The target surface covered by this binder is a patch of helices and loops, with a strand at its edge, where charged side chains lie among hydrophobic ones. It belongs to a DsrE/DsrF-like family protein from Picrophilus torridus, and the binder is a nanobody. All structures and effects on binding described here come from computer prediction rather than laboratory measurement.

Target sequence, possibly a single domain of the protein: MDRLLIIIVSGDKERAMLGMNFAMHTTIDTKLVLFGPSENLVTEDDDARNMASKLIENGIITTACINYVKDKPAESKLREMRIVLEPVGKIISDYIKDGYVPVTF

Starting nanobody: EVQLVESGGGLVQPGGSLRLSCAASDYTLSDAYVGWYRQAPGKGREFVAAIDADGNTYYADSVKGRFTISRDNSKNTVYLQMNSLRAEDTAVYYCAAINPRRGGKEYWGQGTQVTVSS

Predicted structure:
Amino acid sequence: MDRLLIIIVSGDKERAMLGMNFAMHTTIDTKLVLFGPSENLVTEDDDARNMASKLIENGIITTACINYVKDKPAESKLREMRIVLEPVGKIISDYIKDGYVPVTF
Amino acid sequence: EVQLVESGGGLVQPGGSLRLSCAASDYTLSDAYVGWYRQAPGKGREFVAAIDADGNTYYADSVKGRFTISRDNSKNTVYLQMNSLRAEDTAVYYCAAINPRRGGKEYWGQGTQVTVSS
Repeated sequence: MDRLLIIIVSGDKERAMLGMNFAMHTTIDTKLVLFGPSENLVTEDDDARNMASKLIENGIITTACINYVKDKPAESKLREMRIVLEPVGKIISDYIKDGYVPVTF
Repeated sequence: EVQLVESGGGLVQPGGSLRLSCAASDYTLSDAYVGWYRQAPGKGREFVAAIDADGNTYYADSVKGRFTISRDNSKNTVYLQMNSLRAEDTAVYYCAAINPRRGGKEYWGQGTQVTVSS
């Protein structure tokens, strides 16, 4: 059974949007984690925010990294979007152990 | 069928305390990220506090030092102890749960009303 874990690190809009758009349209069982500059991007850019909101509604986004945004403006904004904020290292490891193949953007 | 049920809301005077409970059926809260959110009339839903599966706690700035989130795994229940309540804390309080390690659906309770009024 094919399972995909998309990890969006990049704060570059074009690269991040490619990863999110792929997650939205793939037929493979897919989950997505925001990890790094992408966490700021989805709070600051309207197109990225709208795409991330759709991914949340579809249950594709699971978490964003609390350690990257803690005590910064993005923290409260991500919580308002209802993205779970946790340390993501263990989350990623657990997905890999559960057979998800990681792909980074 | 997964159900989250909030309880413990009510009317309280400023400076008072309430303890909210979120009890789950057909869902294990000890493995979950559990959050409390609130919504005042005419406003959006606002993050209040959360506890993750490892027991780390997180609070909105507006409630730090006044509210405490905790979990009792033997009762499959998460609590929000609310002290030093203010009029601006008046809202419907919701609990929500998700297991981010397995992905999937976010579950919400029906909400419990908290009213702080003299």

Residues are numbered sequentially along each chain, without an antibody numbering scheme. Each variant is compared with the parent sequence, the best design so far.

Is the Arg101Met variant going to bind the target worse? Prediction: yes, worse. In the parent, CDR3 residue Arg101 forms salt bridges with the target's Glu86 and Asp94 and rests against its Ile91, though the target's like-charged Lys90 is nearby. The variant cannot be placed reliably on the target. Methionine keeps a long, flexible chain but has no charge, so the lost salt bridges are a likely cause.

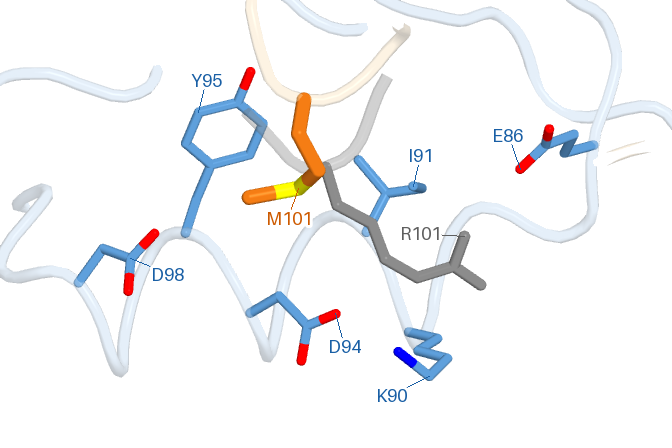
Arg101Met near the target's Glu86, Lys90, Ile91 and Asp94, with the old side chain gray, the new one orange and target residues blue. The close-ups each come from a single predicted structure, whose polar contacts are dashed; the text follows the consensus of the predictions, so the two can differ.

Is the Pro100Glu variant a stronger binder? Prediction: no, it is weaker. Pro100, in CDR3, sits against the target's Thr63, Val84 and Ile91, and its backbone hydrogen-bonds to the target's Tyr95. With glutamate, the binding geometry is uncertain. The mutation removes a ring that stiffens the loop and brings charge to a largely nonpolar spot, and either could be costly.

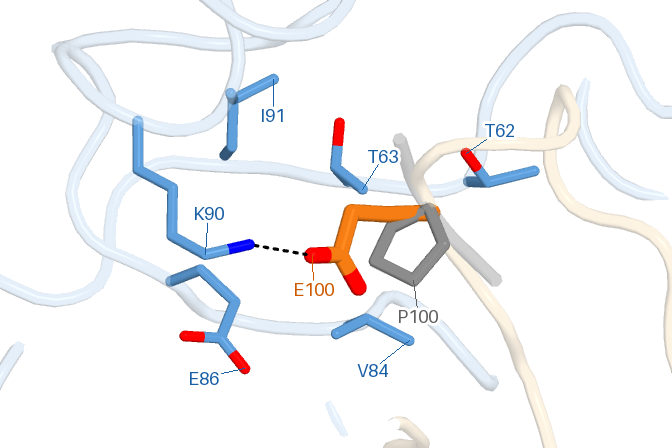
Pro100Glu beside the target's Thr63, Val84 and Ile91.

True or false: compared with the parent sequence, Asp52Glu changes binding very little. Prediction: false; binding deteriorates. Asp52, in CDR2, touches the target's Glu86 although both are negative. No dependable arrangement emerges for the variant. Glutamate preserves the repulsion and adds length, which may crowd the site.

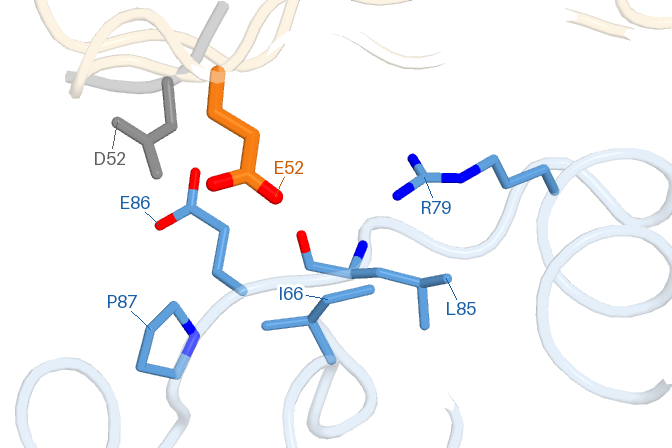
Asp52Glu near the target's Leu85, Glu86 and Pro87.

If Pro100Tyr is introduced, does binding go down? Prediction: yes, it drops. Tyrosine could in principle cover the target's Thr63, Val84 and Ile91 as proline does, but the model finds no convincing fit. Since glutamate also fares worse here, proline's compact shape and constrained backbone seem to matter.

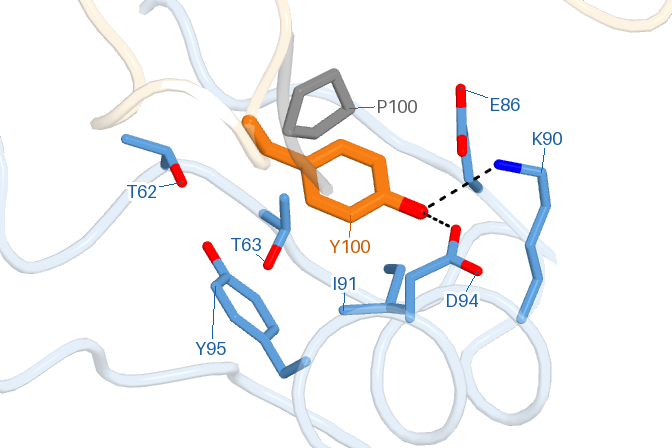
Pro100Tyr among the target's Thr63, Ile91 and Tyr95.

Would Gly103Arg leave the nanobody binding any differently from the parent? Prediction: yes, more weakly. The backbone of Gly103, in CDR3, hydrogen-bonds to the target's Tyr95, whereas the variant's contacts cannot be established. Glycine permits close approach and unusual backbone angles, both of which arginine may obstruct.

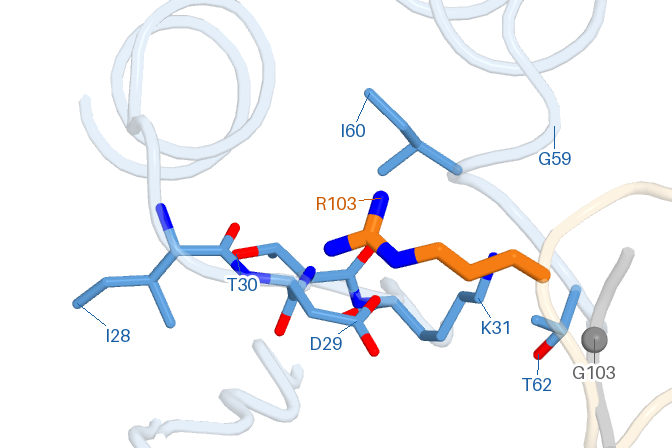
Gly103Arg, laid onto the parent's pose, near the target's Lys31, Gly59 and Thr62.

Where does the variant with Tyr33Pro and Arg101Leu land relative to the parent? Prediction: below it. Tyr33, in CDR1, hydrogen-bonds to the target's Arg79 and lies against its Val84 and Glu86. Proline lacks that reach, and leucine cannot form the salt bridges of the binder's Arg101. The complex is poorly defined, and the two mutations' effects cannot be separated.

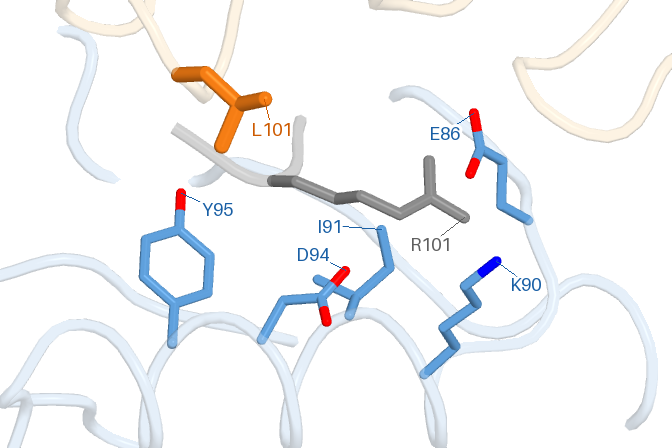
Arg101Leu, laid onto the parent's pose, near the target's Glu86, Ile91 and Asp94.

Is the Glu106Met variant going to bind the target worse? Prediction: no, far better. Glu106, in CDR3, forms a salt bridge with the target's Arg82, while methionine only grazes the target's Arg82 and Val84. Elsewhere, the backbone of the binder's Arg101 gains a hydrogen bond to the target's Tyr95. Exposed salt bridges often contribute little, and giving this one up may let the loop settle better, although the contacts hardly explain so large a gain. Met106 joins the parent sequence.

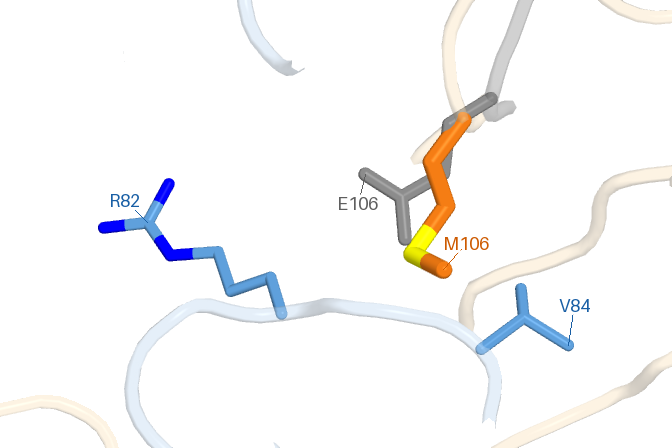
Glu106Met beside the target's Arg82 and Val84.

Is the variant with Asp52Asn and Gly103His a stronger binder? Prediction: no, it is much weaker. Asn52 replaces repulsion with a hydrogen bond to the target's Glu86. His103 meets the target's Lys31 and Tyr100 but gives up the backbone bond to its Tyr95. The binder's Arg101 also loses that backbone bond and its packing on the target's Asp94, now leaning on Lys90, while the binder's Gly104 loses a backbone bond to the target's Gly59. This suggests that histidine displaces CDR3, though neither mutation is tested alone.

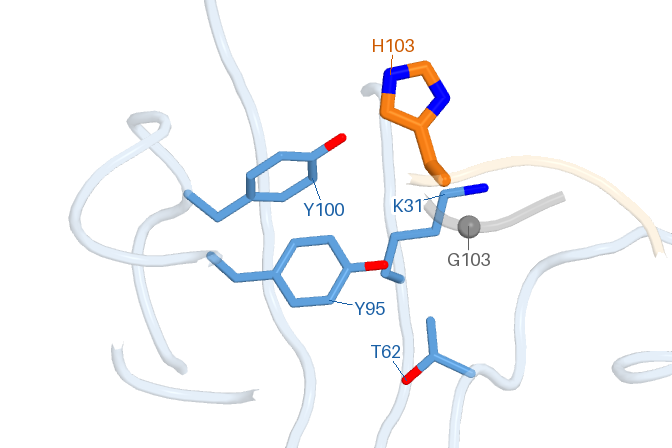
Gly103His near the target's Lys31, Tyr95 and Tyr100.

True or false: Tyr33Phe together with Gly103Ala changes binding very little. Prediction: false; binding deteriorates sharply. Phenylalanine lacks the hydroxyl that bonds to the target's Arg79, and alanine adds a methyl group where the loop approaches the target's Tyr95. Small as these changes are, no trustworthy complex results, and either or both could be responsible.

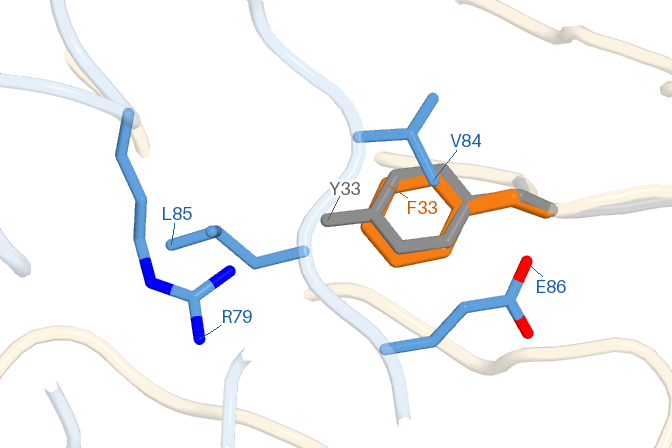
Tyr33Phe, laid onto the parent's pose, near the target's Arg79, Val84 and Glu86.

If Tyr58Arg is introduced, does binding go down? Prediction: yes, it drops steeply. Tyr58, in CDR2, lies against the target's Ile66 and Arg79. With arginine, the nanobody's placement is doubtful. A flat aromatic ring suits both neighbors, whereas arginine probably covers the isoleucine poorly and repels the target's arginine.

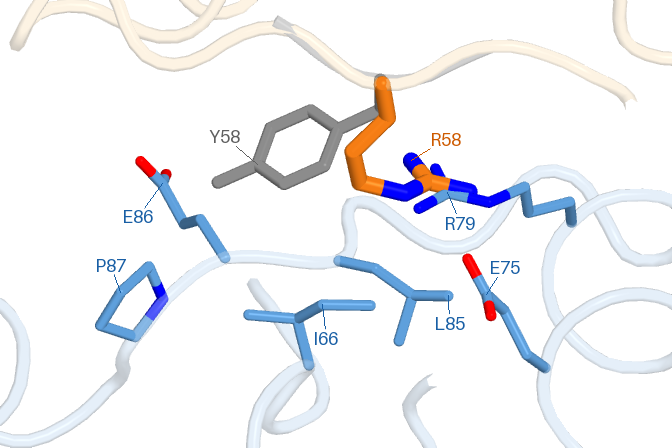
Tyr58Arg, laid onto the parent's pose, near the target's Ile66 and Arg79.

Would Gly103Phe leave the nanobody binding any differently from the parent? Prediction: yes, far more weakly. Glycine's backbone bond to the target's Tyr95 gives way to an unresolved interface. Both positively charged arginine and nonpolar phenylalanine fare worse here, which points to limited room or a need for glycine's flexibility.

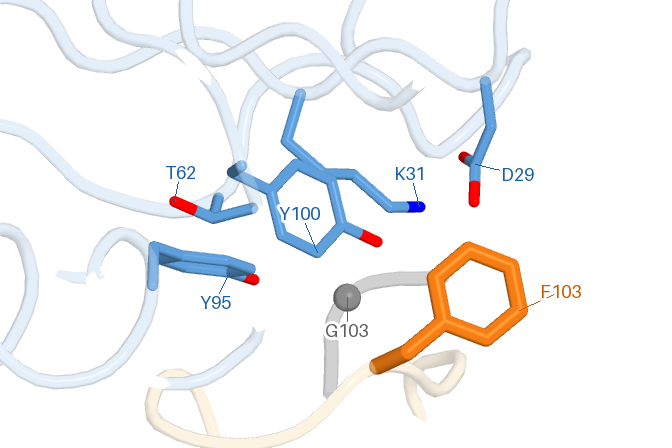
Gly103Phe near the target's Lys31, Tyr95 and Tyr100.

Where does the Asp52Arg variant land relative to the parent? Prediction: far below it. Swapping the charge next to the target's Glu86 could in principle turn repulsion into a salt bridge, but the model settles on no credible binding mode. As with glutamate, the side chain may be too long for the site.

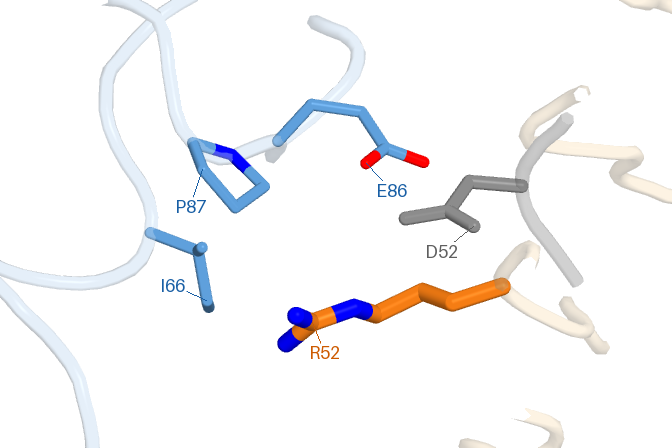
Asp52Arg near the target's Ile66, Glu86 and Pro87.

Is the Asp52Ile variant going to bind the target worse? Prediction: no, better. Isoleucine keeps the contact with the target's Glu86 without the opposing negative charge, so a compact, uncharged side chain appears to suit this spot. Elsewhere, the binder's framework Arg45 comes to touch the target's Arg82, and its Arg101 no longer sits close to the target's Lys90. The binder's Tyr33 loses its hydrogen bond to the target's Arg79, which suggests that bond is dispensable. Ile52 is carried forward.

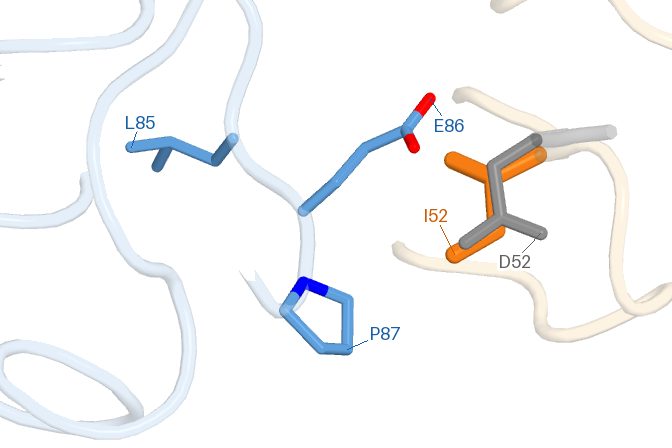
Asp52Ile beside the target's Leu85, Glu86 and Pro87.

Is the Lys105Gly variant a stronger binder? Prediction: no, it is much weaker. Lys105, in CDR3, rests on the target's Asn58, and without it the docking becomes unreliable. Glycine removes that contact and may also make an already glycine-rich loop too floppy.

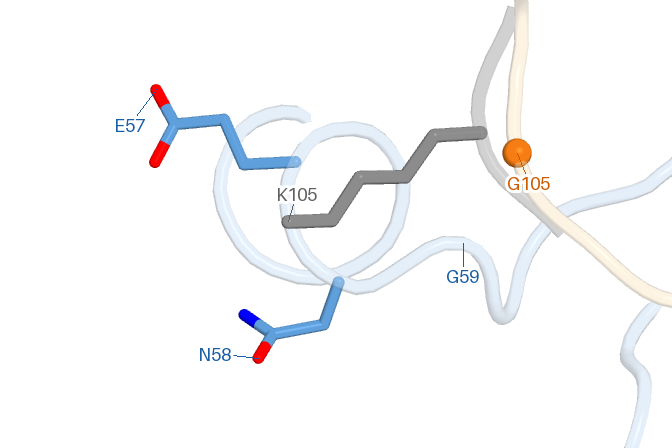
Lys105Gly, laid onto the parent's pose, near the target's Glu57, Asn58 and Gly59.

True or false: Ile52Leu together with Gly104Phe changes binding very little. Prediction: false; binding deteriorates greatly. In the parent, Ile52 contacts the target's Glu86, and CDR3 residue Gly104 makes a backbone-to-backbone hydrogen bond with the target's Gly59. The variant's interface is too uncertain to read. A bulky ring could disrupt that close approach, but leucine's different branching may contribute too.

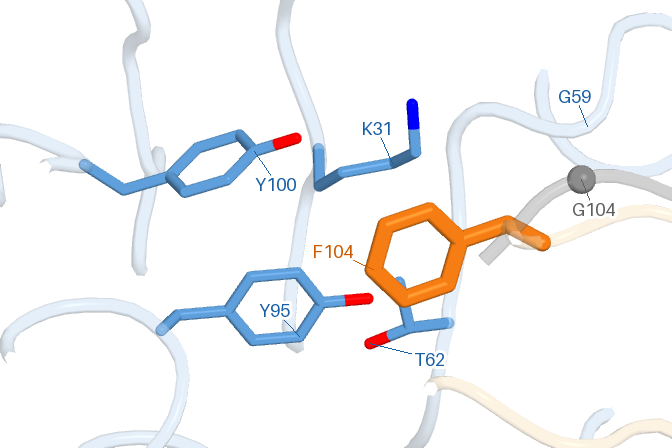
Gly104Phe, laid onto the parent's pose, near the target's Lys31, Gly59 and Thr62.

If Tyr33Trp is introduced, does binding go down? Prediction: no, it holds about steady. Tyrosine now touches the target's Val84, and the larger tryptophan reaches its Glu86 as well. The binder's framework Tyr37 gains a hydrogen bond to the backbone of the target's Arg79, but the binder's Arg101 is again close to the target's Lys90. These gains and costs may cancel, and the parent keeps Tyr33.

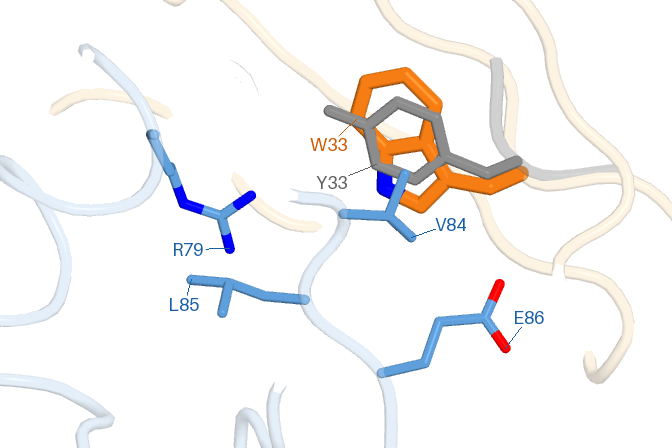
Tyr33Trp near the target's Arg79, Val84 and Glu86.

Would Pro100Arg leave the nanobody binding any differently from the parent? Prediction: yes, far more weakly. Arginine forms a salt bridge with the target's Glu86, hydrogen-bonds to the backbone of its Thr62 and lies against its Ile91 and Tyr95. However, proline's contact with the target's Thr63 disappears, as do the backbone bonds from binder positions 100 and 103 to the target's Tyr95. The binder's Arg101 also loses its salt bridge with the target's Asp94. The new contacts seem to come at the expense of the loop's overall fit.

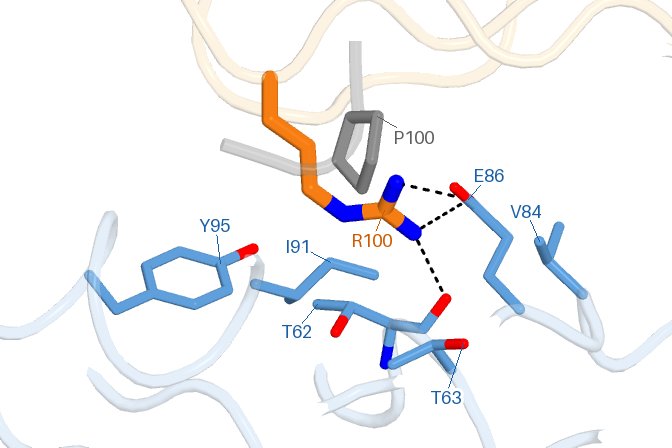
Pro100Arg, with the parent laid onto the new pose, near the target's Thr62, Glu86, Ile91 and Tyr95.

Where does the variant with Tyr33Trp and Arg102Lys land relative to the parent? Prediction: above it. Trp33 again spans the target's Val84 and Glu86, with the same shifts at the binder's Tyr37 and Arg101. In CDR3, Lys102 only brushes the target's Lys31 and Tyr95, just as arginine does. Since Tyr33Trp alone is about neutral, the gain appears to depend on lysine, by itself or in combination, but the contacts do not show why. Both mutations are kept.

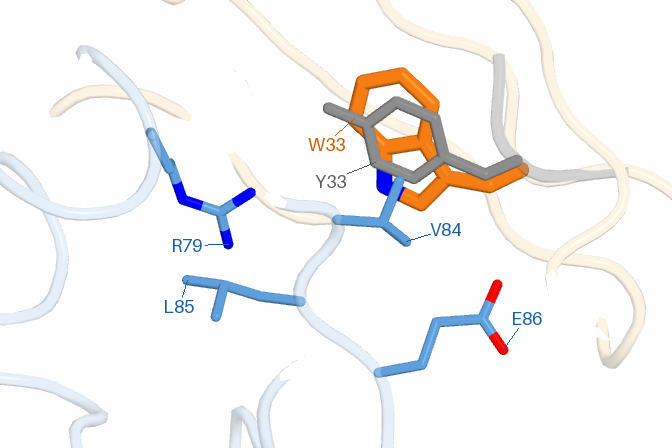
Tyr33Trp, from the double mutant, beside the target's Arg79, Val84 and Glu86.

The best design overall carries Tyr33Trp, Asp52Ile, Arg102Lys and Glu106Met. It is predicted to bind far better than the starting nanobody, and its interface is modelled with confidence.

Final sequence: EVQLVESGGGLVQPGGSLRLSCAASDYTLSDAWVGWYRQAPGKGREFVAAIIADGNTYYADSVKGRFTISRDNSKNTVYLQMNSLRAEDTAVYYCAAINPRKGGKMYWGQGTQVTVSS

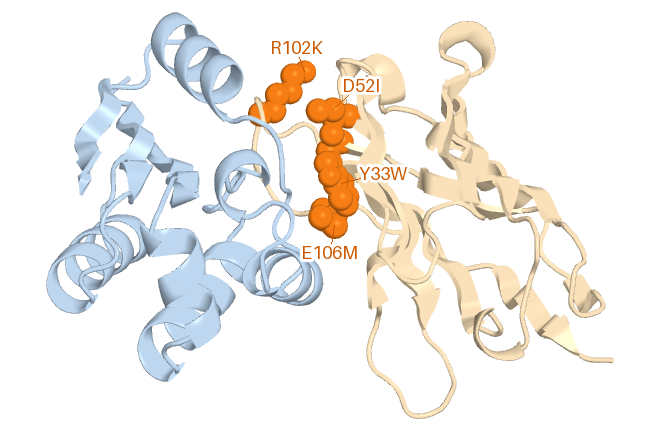
The whole final complex, with the target pale blue, the binder pale orange and the side chains that differ from the start as orange spheres.

Against this target, the predictions favor a CDR3 whose backbone lies close enough to hydrogen-bond with the target's Tyr95 and Gly59. That calls for proline at binder position 100, against the target's Thr63 and Ile91, and arginine at 101, paired with the target's Asp94. Glycine is favored at binder position 103 and probably at 104, and lysine at 105, which in the final design bonds to the backbone of the target's Glu57. Methionine is preferred to glutamate at 106, and lysine to arginine at 102, at least alongside Trp33.

Outside CDR3, the predictions favor tyrosine or tryptophan at binder position 33 over the target's Val84, isoleucine at 52 against the target's Glu86, and tyrosine at 58 on the target's Ile66. The binder's framework residues Tyr37, Phe47 and Trp108 add contacts around the target's Arg79 and Arg82, though none is varied here. The changes to avoid are charged side chains at binder position 52, arginine at 58, bulk at 103, and replacing Pro100 or Arg101. On this surface, a side chain's new salt bridge or hydrogen bond appears to be worth little if the loop loses its backbone contacts.